# Designing a minibinder against a sigma-70 factor

One target arginine stands out at this site: it packs against a methionine and an alanine of the starting binder while forming a salt bridge with a binder aspartate. It belongs to an RNA polymerase sigma-70 factor from Cytophagales, which presents a mostly helical surface to a 64-residue minibinder.

Target sequence: MAALNRWSDAELSQALQENNRAAFSEIYERYWKPLYRAAYQKTRSKETAEELVQDLFVSLWQRRETVQIQELKRYLFTALKFSIIRLIESEQVHEKFVSYYQSFLATEDRDTEELLDFQDLSEAIERNLRELPEKSQEVFRLSRFEQLSIPEIAQRLQVSEKAVEYHLTRVLKHLRTHLHEIALGLMLGLWR

Starting binder: SEEKKKKIKENIIFLKILKEILKDMYKFAKKSGDDPEKTIILIQLAIPLVKALIKKLEKALKKA

This is the structural model for those sequences.
């Protein structure tokens, strides 16, 4: 039986990458309602939620040949989260941005802690760290993951304390330049 | 469950590290004065968010 509604998400993703329009249609039918419901829950606007879901599927089709989809459901909901976050930021209304964060913090729904996933944030920090010279990376890791003081790092690496400060300043400035990516990773870790 | 406890502990450790990174970003940004206003505001918003998450996770760890 070649009925696509019986295909696994993995089979659909592979067929999509091969330009199969029927697979795209099945993915849409399988996921548009759950995605819409999630988008509406966050935006409280029917029109906005519809646009977000439509744009998501347009983007999925456009990128079908280049995107490596390992888990289709996770990919679609992650893409939706990014779209909602970009929408909030593009409005550039500080009150709305602050309100979004405050509303999220005020949610008293239990077990938020069980749904937290900071893998994207950890990968974003690691990716940005790798763009720096290895000495700077090493200083940063000793400082933040092993919690050594500047004098302790200087002794460990046999460099001056000023050299340690230089490396930390460089790393922290680099991370600030990419803070948008880090903030998105944090917001995605809070997503459920 | 032990798997849930382990994940909560790992998240607490990560968030505490992130909090210190954000505090240092703020310190160095304030000292240099070179950063866009949006960057400073985002750091200032992120620090209380991370603090609140740590508190929530510590409460959850006690209940687990």
């Amino acid at each position: 039986m070649a009925a696509l509604n019986r295909w696994s998400d993995a089979e659909l993703s592979q067929a999509l990458q091969e330009n199969n329009r029927a697979a795209f249609s099945e993915i849409y039918e399988r996921y548009w309602k759950p995605l819409y419901r999630a988008a509406y829950q966050k935006t409280r606007s029917k029109e906005t939620a519809e646009e977000l879901v439509q744009d998501l599927f347009v983007s999925l089709w456009q990128r079908r040949e280049t995107v490596q989809i390992q888990e289709l459901k996770r990919y679609l909901f992650t893409a939706l989260k990014f779209s909602i976050i970009r929408l909030i930021e593009s409005e550039q209304v500080h009150e709305k941005f602050v309100s979004y964060y405050q509303s999220f913090l005020a949610t008293e729904d239990r077990d938020t802690e069980e749904l937290l996933d900071f893998q994207d944030l950890s990968e974003a920090i690691e990716r940005n760290l790798r763009e720096l010279p290895e000495k700077s990376q090493e200083v940063f890791r000793l400082s933040r993951f092993e919690q050594l003081s500047i004098p302790e790092i200087a002794q460990r690496l046999q460099v001056s304390e000023k050299a340690v400060e230089y490396h930390l300043t460089r790393v922290l400035k680099h991370l600030r330049t990419h803070l948008h990516e880090i903030a998105l990773g944090l917001m995605l870790g809070l997503w459920r | 469950s032990e798997e849930k406890k382990k994940k909560i502990k790992e998240n607490i450790i990560f968030l505490k590290i992130l909090k210190e990174i954000l505090k240092d970003m703020y310190k160095f940004a304030k000292k240099s004065g070179d950063d866009p206003e949006k960057t400073i505001i985002l750091i200032q918003l992120a620090i209380p968010l991370v603090k609140a998450l740590i508190k929530k996770l510590e409460k959850a760890l006690k209940k687990a």

All structures and binding effects described here come from computation, with no laboratory measurement behind them. Each variant is built on and compared with the baseline, the best design so far.

## 1. K56F

Problem: How does K56F, in the binder's second helix, change predicted affinity?

Solution: Predicted affinity decreases, so Lys56 stays. The lysine only grazes target Leu105 and Thr107, and the variant cannot be placed reliably. A flexible, charged side chain may suit this lightly contacted position better than a rigid ring.

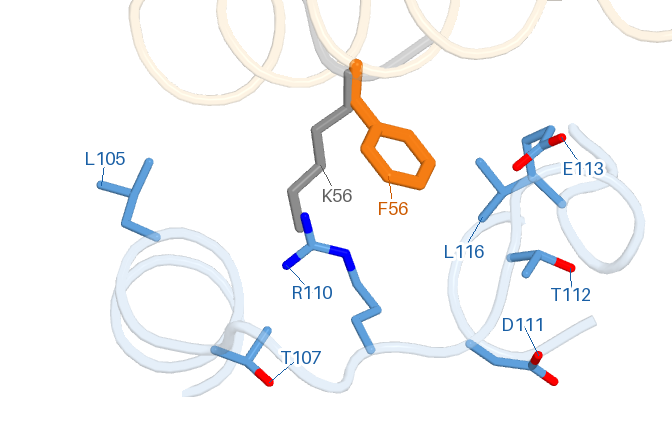
K56F near target Leu105, Thr107 and Glu113, with the old side chain gray, the new one orange and target residues blue. The close-ups each come from a single predicted structure, whose polar contacts are dashed; a bond that most other predictions lack is treated as absent in the text.

## 2. L15K

Problem: What follows from L15K in the first helix?

Solution: The mutation is predicted to destabilize the complex and is dropped. Binder Leu15 rests against target Phe118, whereas the lysine variant has no dependable modelled arrangement. A charge is probably a poor partner for this hydrophobic spot.

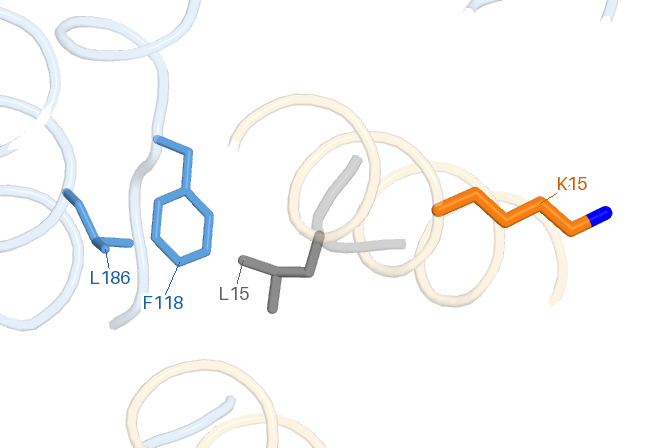
L15K laid onto the earlier design's pose, with target Phe118 and Leu186.

## 3. I41E

Problem: How does I41E, in the second helix, fare?

Solution: Predicted affinity increases, and Glu41 enters the baseline. Ile41 has no consistent target contact, and the glutamate only brushes target His94. Elsewhere, binder Ala46, Pro48 and Lys56 gain packing against target Phe97, Tyr101 and Phe104, respectively, so the benefit may come indirectly from how the helix settles.

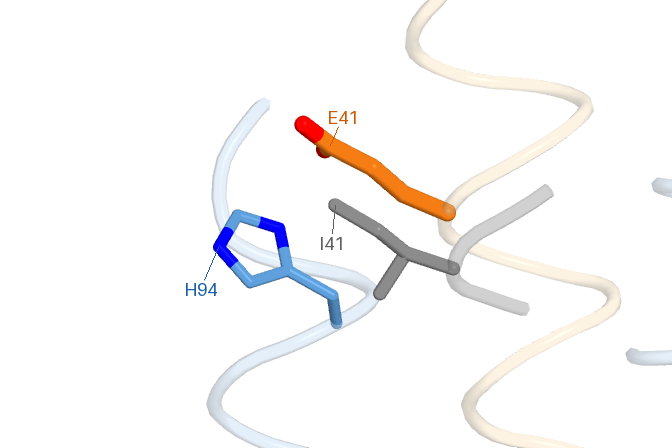
I41E beside target His94.

## 4. F28M

Problem: What is the effect of F28M in the first helix?

Solution: It is predicted to be tolerated, with little change, and the baseline keeps Phe28. Both side chains touch target Thr169 and Leu172, and methionine also reaches Lys173 and Arg176. Losses elsewhere may offset this: binder Ala29 leaves target Arg176, and binder Lys56 loses a hydrogen bond to the backbone of target Phe104.

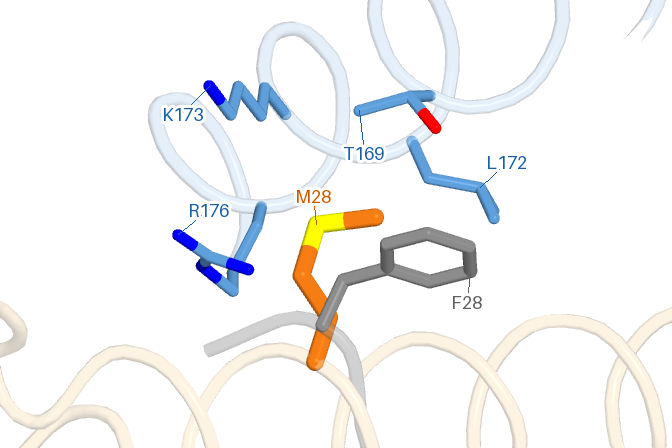
F28M with target Thr169, Leu172, Lys173 and Arg176.

## 5. D24E

Problem: D24E lengthens an acidic side chain in the first helix. How does the variant compare?

Solution: It scores below the baseline, so Asp24 remains. The aspartate forms a salt bridge with target Arg144 and lies against Leu172, while the glutamate's placement is uncertain. Since the charge is unchanged, side-chain length probably matters.

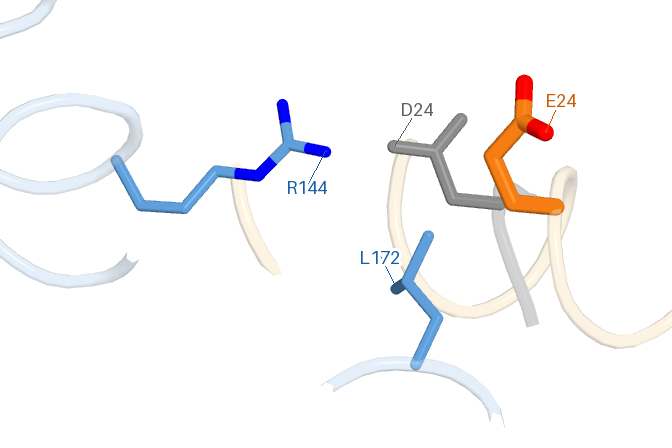
D24E with target Arg144 and Leu172.

## 6. I17E

Problem: What happens when I17E adds a charge to the first helix?

Solution: The mutation is predicted to stabilize the complex and is carried forward. Both residues contact target Phe145, and binder Lys56 loses a hydrogen bond to the backbone of target Thr107. These contacts do not explain the improvement.

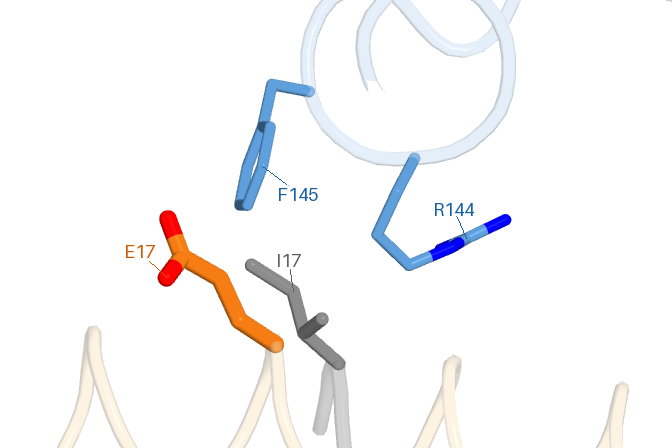
I17E beside target Arg144 and Phe145.

## 7. A46M

Problem: How does the larger side chain of A46M fare in the second helix?

Solution: It brings a predicted gain, and Met46 joins the baseline. Alanine touches only target Phe97, whereas methionine also reaches Leu179, Ile182 and Ala183. Binder Met25 gains contact with target Leu179 as well. The longer chain plausibly fills hydrophobic space that alanine leaves empty.

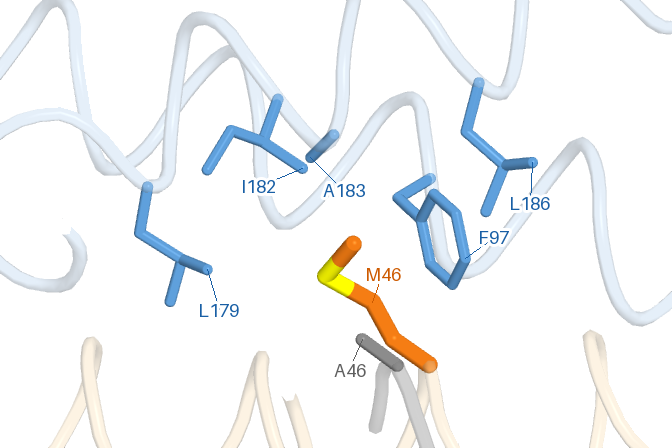
A46M among target Phe97, Leu179, Ile182 and Ala183.

## 8. F28I

Problem: What does F28I, in the first helix, do to the complex?

Solution: It is predicted to be damaging, and Phe28 stays. Isoleucine keeps target Thr169 and Leu172 but trades Leu168 for Lys173, while binder Met25 loses target Leu179. A short side chain branched near the backbone may fit less well than phenylalanine or methionine.

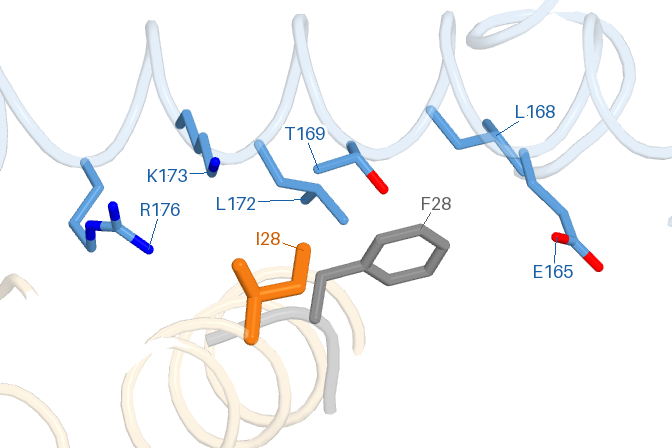
F28I with target Leu168, Thr169, Leu172 and Lys173.

## 9. L42F

Problem: L42F puts an aromatic ring in the second helix. What is the result?

Solution: The result is a predicted loss, so Leu42 is retained. Either residue contacts target His94, Phe97, Leu179 and Ala183. Binder Leu53 gains target Leu105, but binder Met25 and Lys56 lose target Leu179 and Phe104, respectively. The ring finds no new partner and may disturb packing elsewhere.

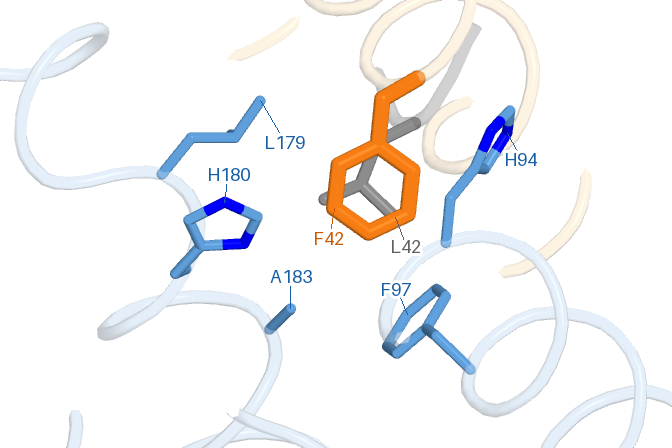
L42F among target His94, Phe97, Leu179 and Ala183.

## 10. L18K, M46L and L57T

Problem: How does L18K in the first helix combine with M46L and L57T in the second?

Solution: Predicted affinity decreases sharply, and none of the mutations is kept. In the baseline, Leu18 skims target Leu121, Ile125, Ile182 and Leu186, Met46 occupies its hydrophobic patch, and Leu57 meets target Glu113 and Leu116. The variant yields no trustworthy pose. Placing lysine among nonpolar residues is a plausible cost, but no mutation can be blamed individually.

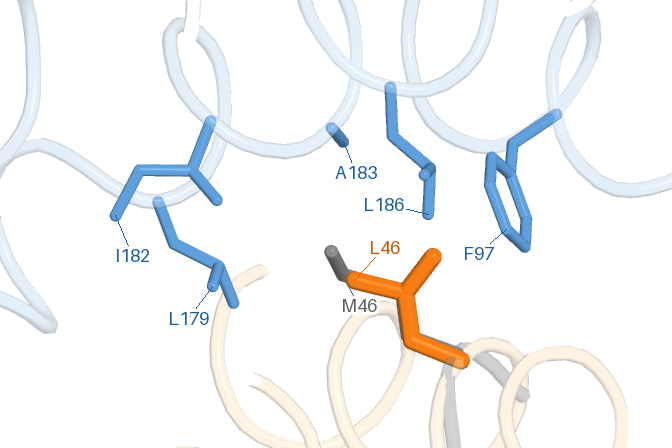
M46L laid onto the earlier design's pose, with target Phe97, Leu179, Ile182 and Ala183.

## 11. F14I, F28M and A52K

Problem: What comes of pairing F14I and F28M in the first helix with A52K in the second?

Solution: The combination is predicted to be advantageous and becomes the baseline. Binder Ile14 keeps target Phe118, Leu121 and Ser122 but loses Ile125. Met28 keeps target Leu172 and exchanges Leu168 and Thr169 for Lys173 and Arg176. Lys52 just reaches target Leu105, where alanine has no lasting contact.

Elsewhere, binder Lys7 and Leu18 gain packing with target Asp117 and Leu121, and binder Asn11 gains a hydrogen bond to the backbone of target Phe118. Some other packing against target Arg144 and Arg176 disappears. F28M alone is neutral on an earlier baseline, and the credit here cannot be divided.

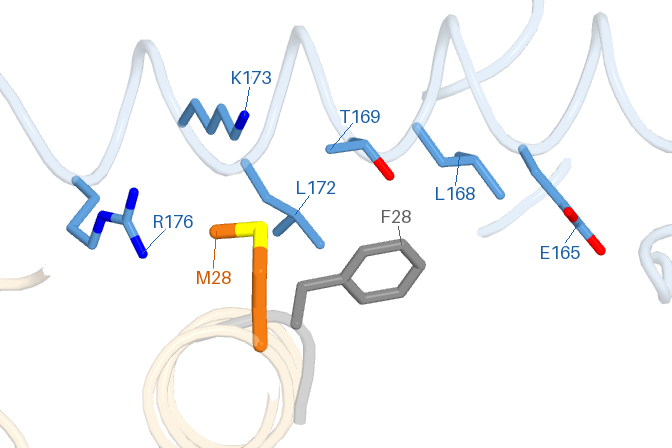
F28M with target Leu168, Thr169, Leu172, Lys173 and Arg176.

## 12. S32E

Problem: How does S32E, late in the first helix, affect predicted affinity?

Solution: Predicted affinity is essentially unchanged, so Ser32 stays. Serine has no regular target partner, while glutamate forms salt bridges with target Lys173 and Arg176, and second-helix contacts are both gained and lost. The cost of stripping water from the charges may cancel their attraction.

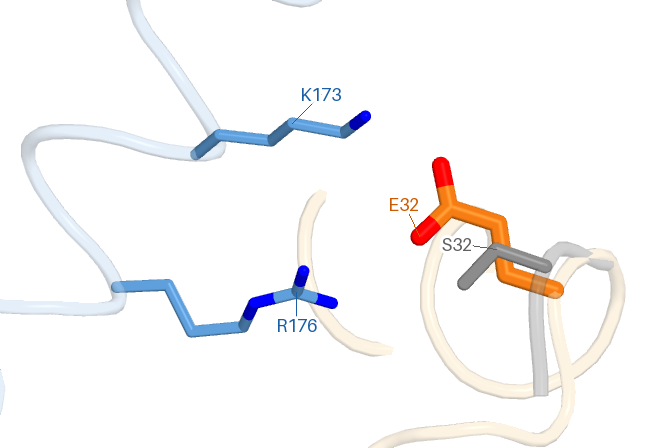
S32E beside target Lys173 and Arg176.

## 13. M25Y

Problem: Where does the first-helix variant M25Y rank?

Solution: It scores far below the baseline and is discarded. Met25 lies against target Leu175, Arg176 and Leu179, and tyrosine loses Leu175. Binder Met28 and Thr39 also lose target Arg176, and binder Met46 loses target Leu179. The bulky, polar-tipped ring probably disrupts a closely packed cluster.

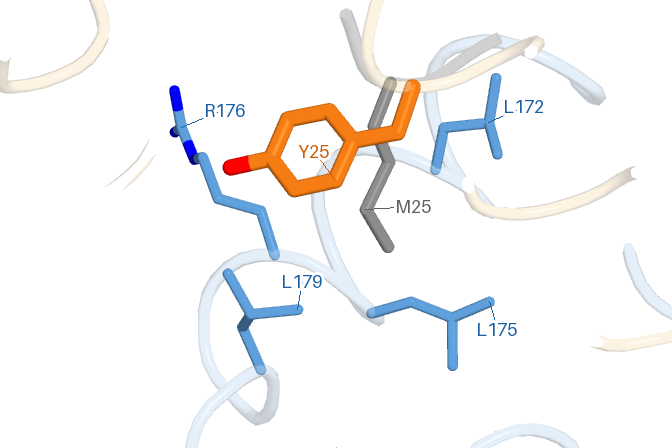
M25Y among target Leu172, Leu175, Arg176 and Leu179.

## 14. E17I

Problem: What happens when E17I restores the starting residue in the first helix?

Solution: The variant scores about level with the baseline, which keeps Glu17. Isoleucine retains target Phe145 and adds Arg144, amid mixed packing changes elsewhere. Glutamate's earlier advantage therefore seems to depend on the surrounding sequence.

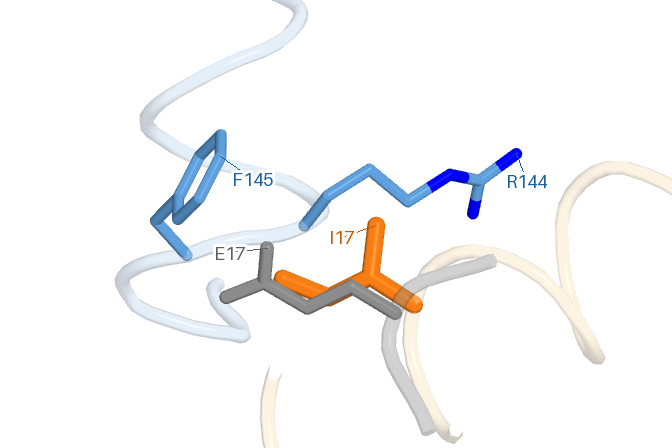
E17I beside target Arg144 and Phe145.

## 15. M25I

Problem: How does M25I, in the first helix, compare with the baseline?

Solution: It is predicted to be tolerated without clear benefit, so Met25 remains. Isoleucine holds target Leu175 and Arg176 but loses Leu179, while the second helix gains some contacts and sheds others. The contrast with tyrosine suggests that a nonaromatic hydrophobic residue touching Leu175 suits this position.

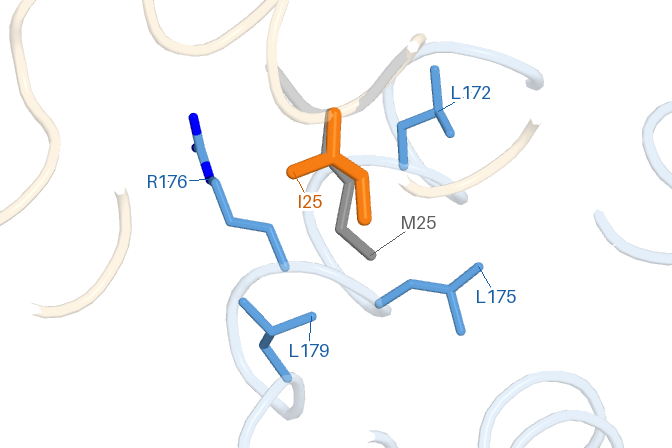
M25I among target Leu172, Leu175, Arg176 and Leu179.

## What this target wants

The best design is variant 11, carrying F14I, I17E, F28M, I41E, A46M and A52K. It scores far above the start, and its interface is predicted with confidence.

Final binder: SEEKKKKIKENIIILKELKEILKDMYKMAKKSGDDPEKTIELIQLMIPLVKKLIKKLEKALKKA

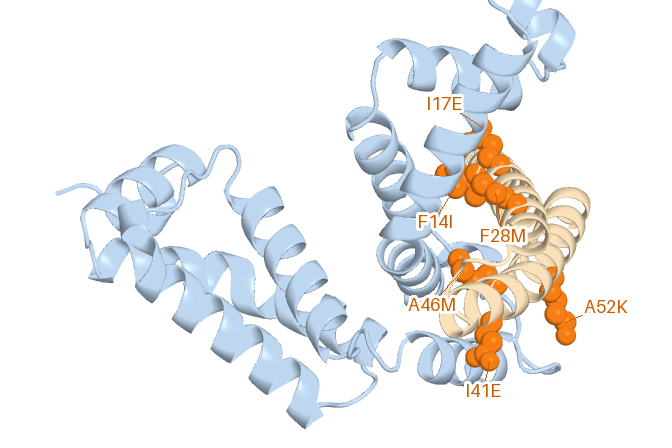
The final complex, with the target pale blue, the binder pale orange and side chains that differ from the start as orange spheres.

The predictions favor a hydrophobic face spanning both binder helices. Binder Ile14, Leu15 and Leu18 cover the region of target Phe118 and Leu121, while binder Met25, Met28, Leu42 and Met46 line the target from Leu172 to Ala183. Methionine or isoleucine suits position 25, and methionine or phenylalanine suits 28. Leucine is preferred to phenylalanine at 42, and methionine to alanine at 46.

Modelled salt bridges border this face, joining binder Lys4, Lys7 and Lys56 to target Glu114, Asp117 and Glu113, and binder Asp24 and Asp35 to target Arg144 and Arg176. The short aspartate is favored at 24, and glutamate at the peripheral position 41.

The predictions argue against lysine at 15, tyrosine at 25, isoleucine at 28 and phenylalanine at 42 or 56. Extra salt bridges alone, as at position 32, need not raise predicted affinity.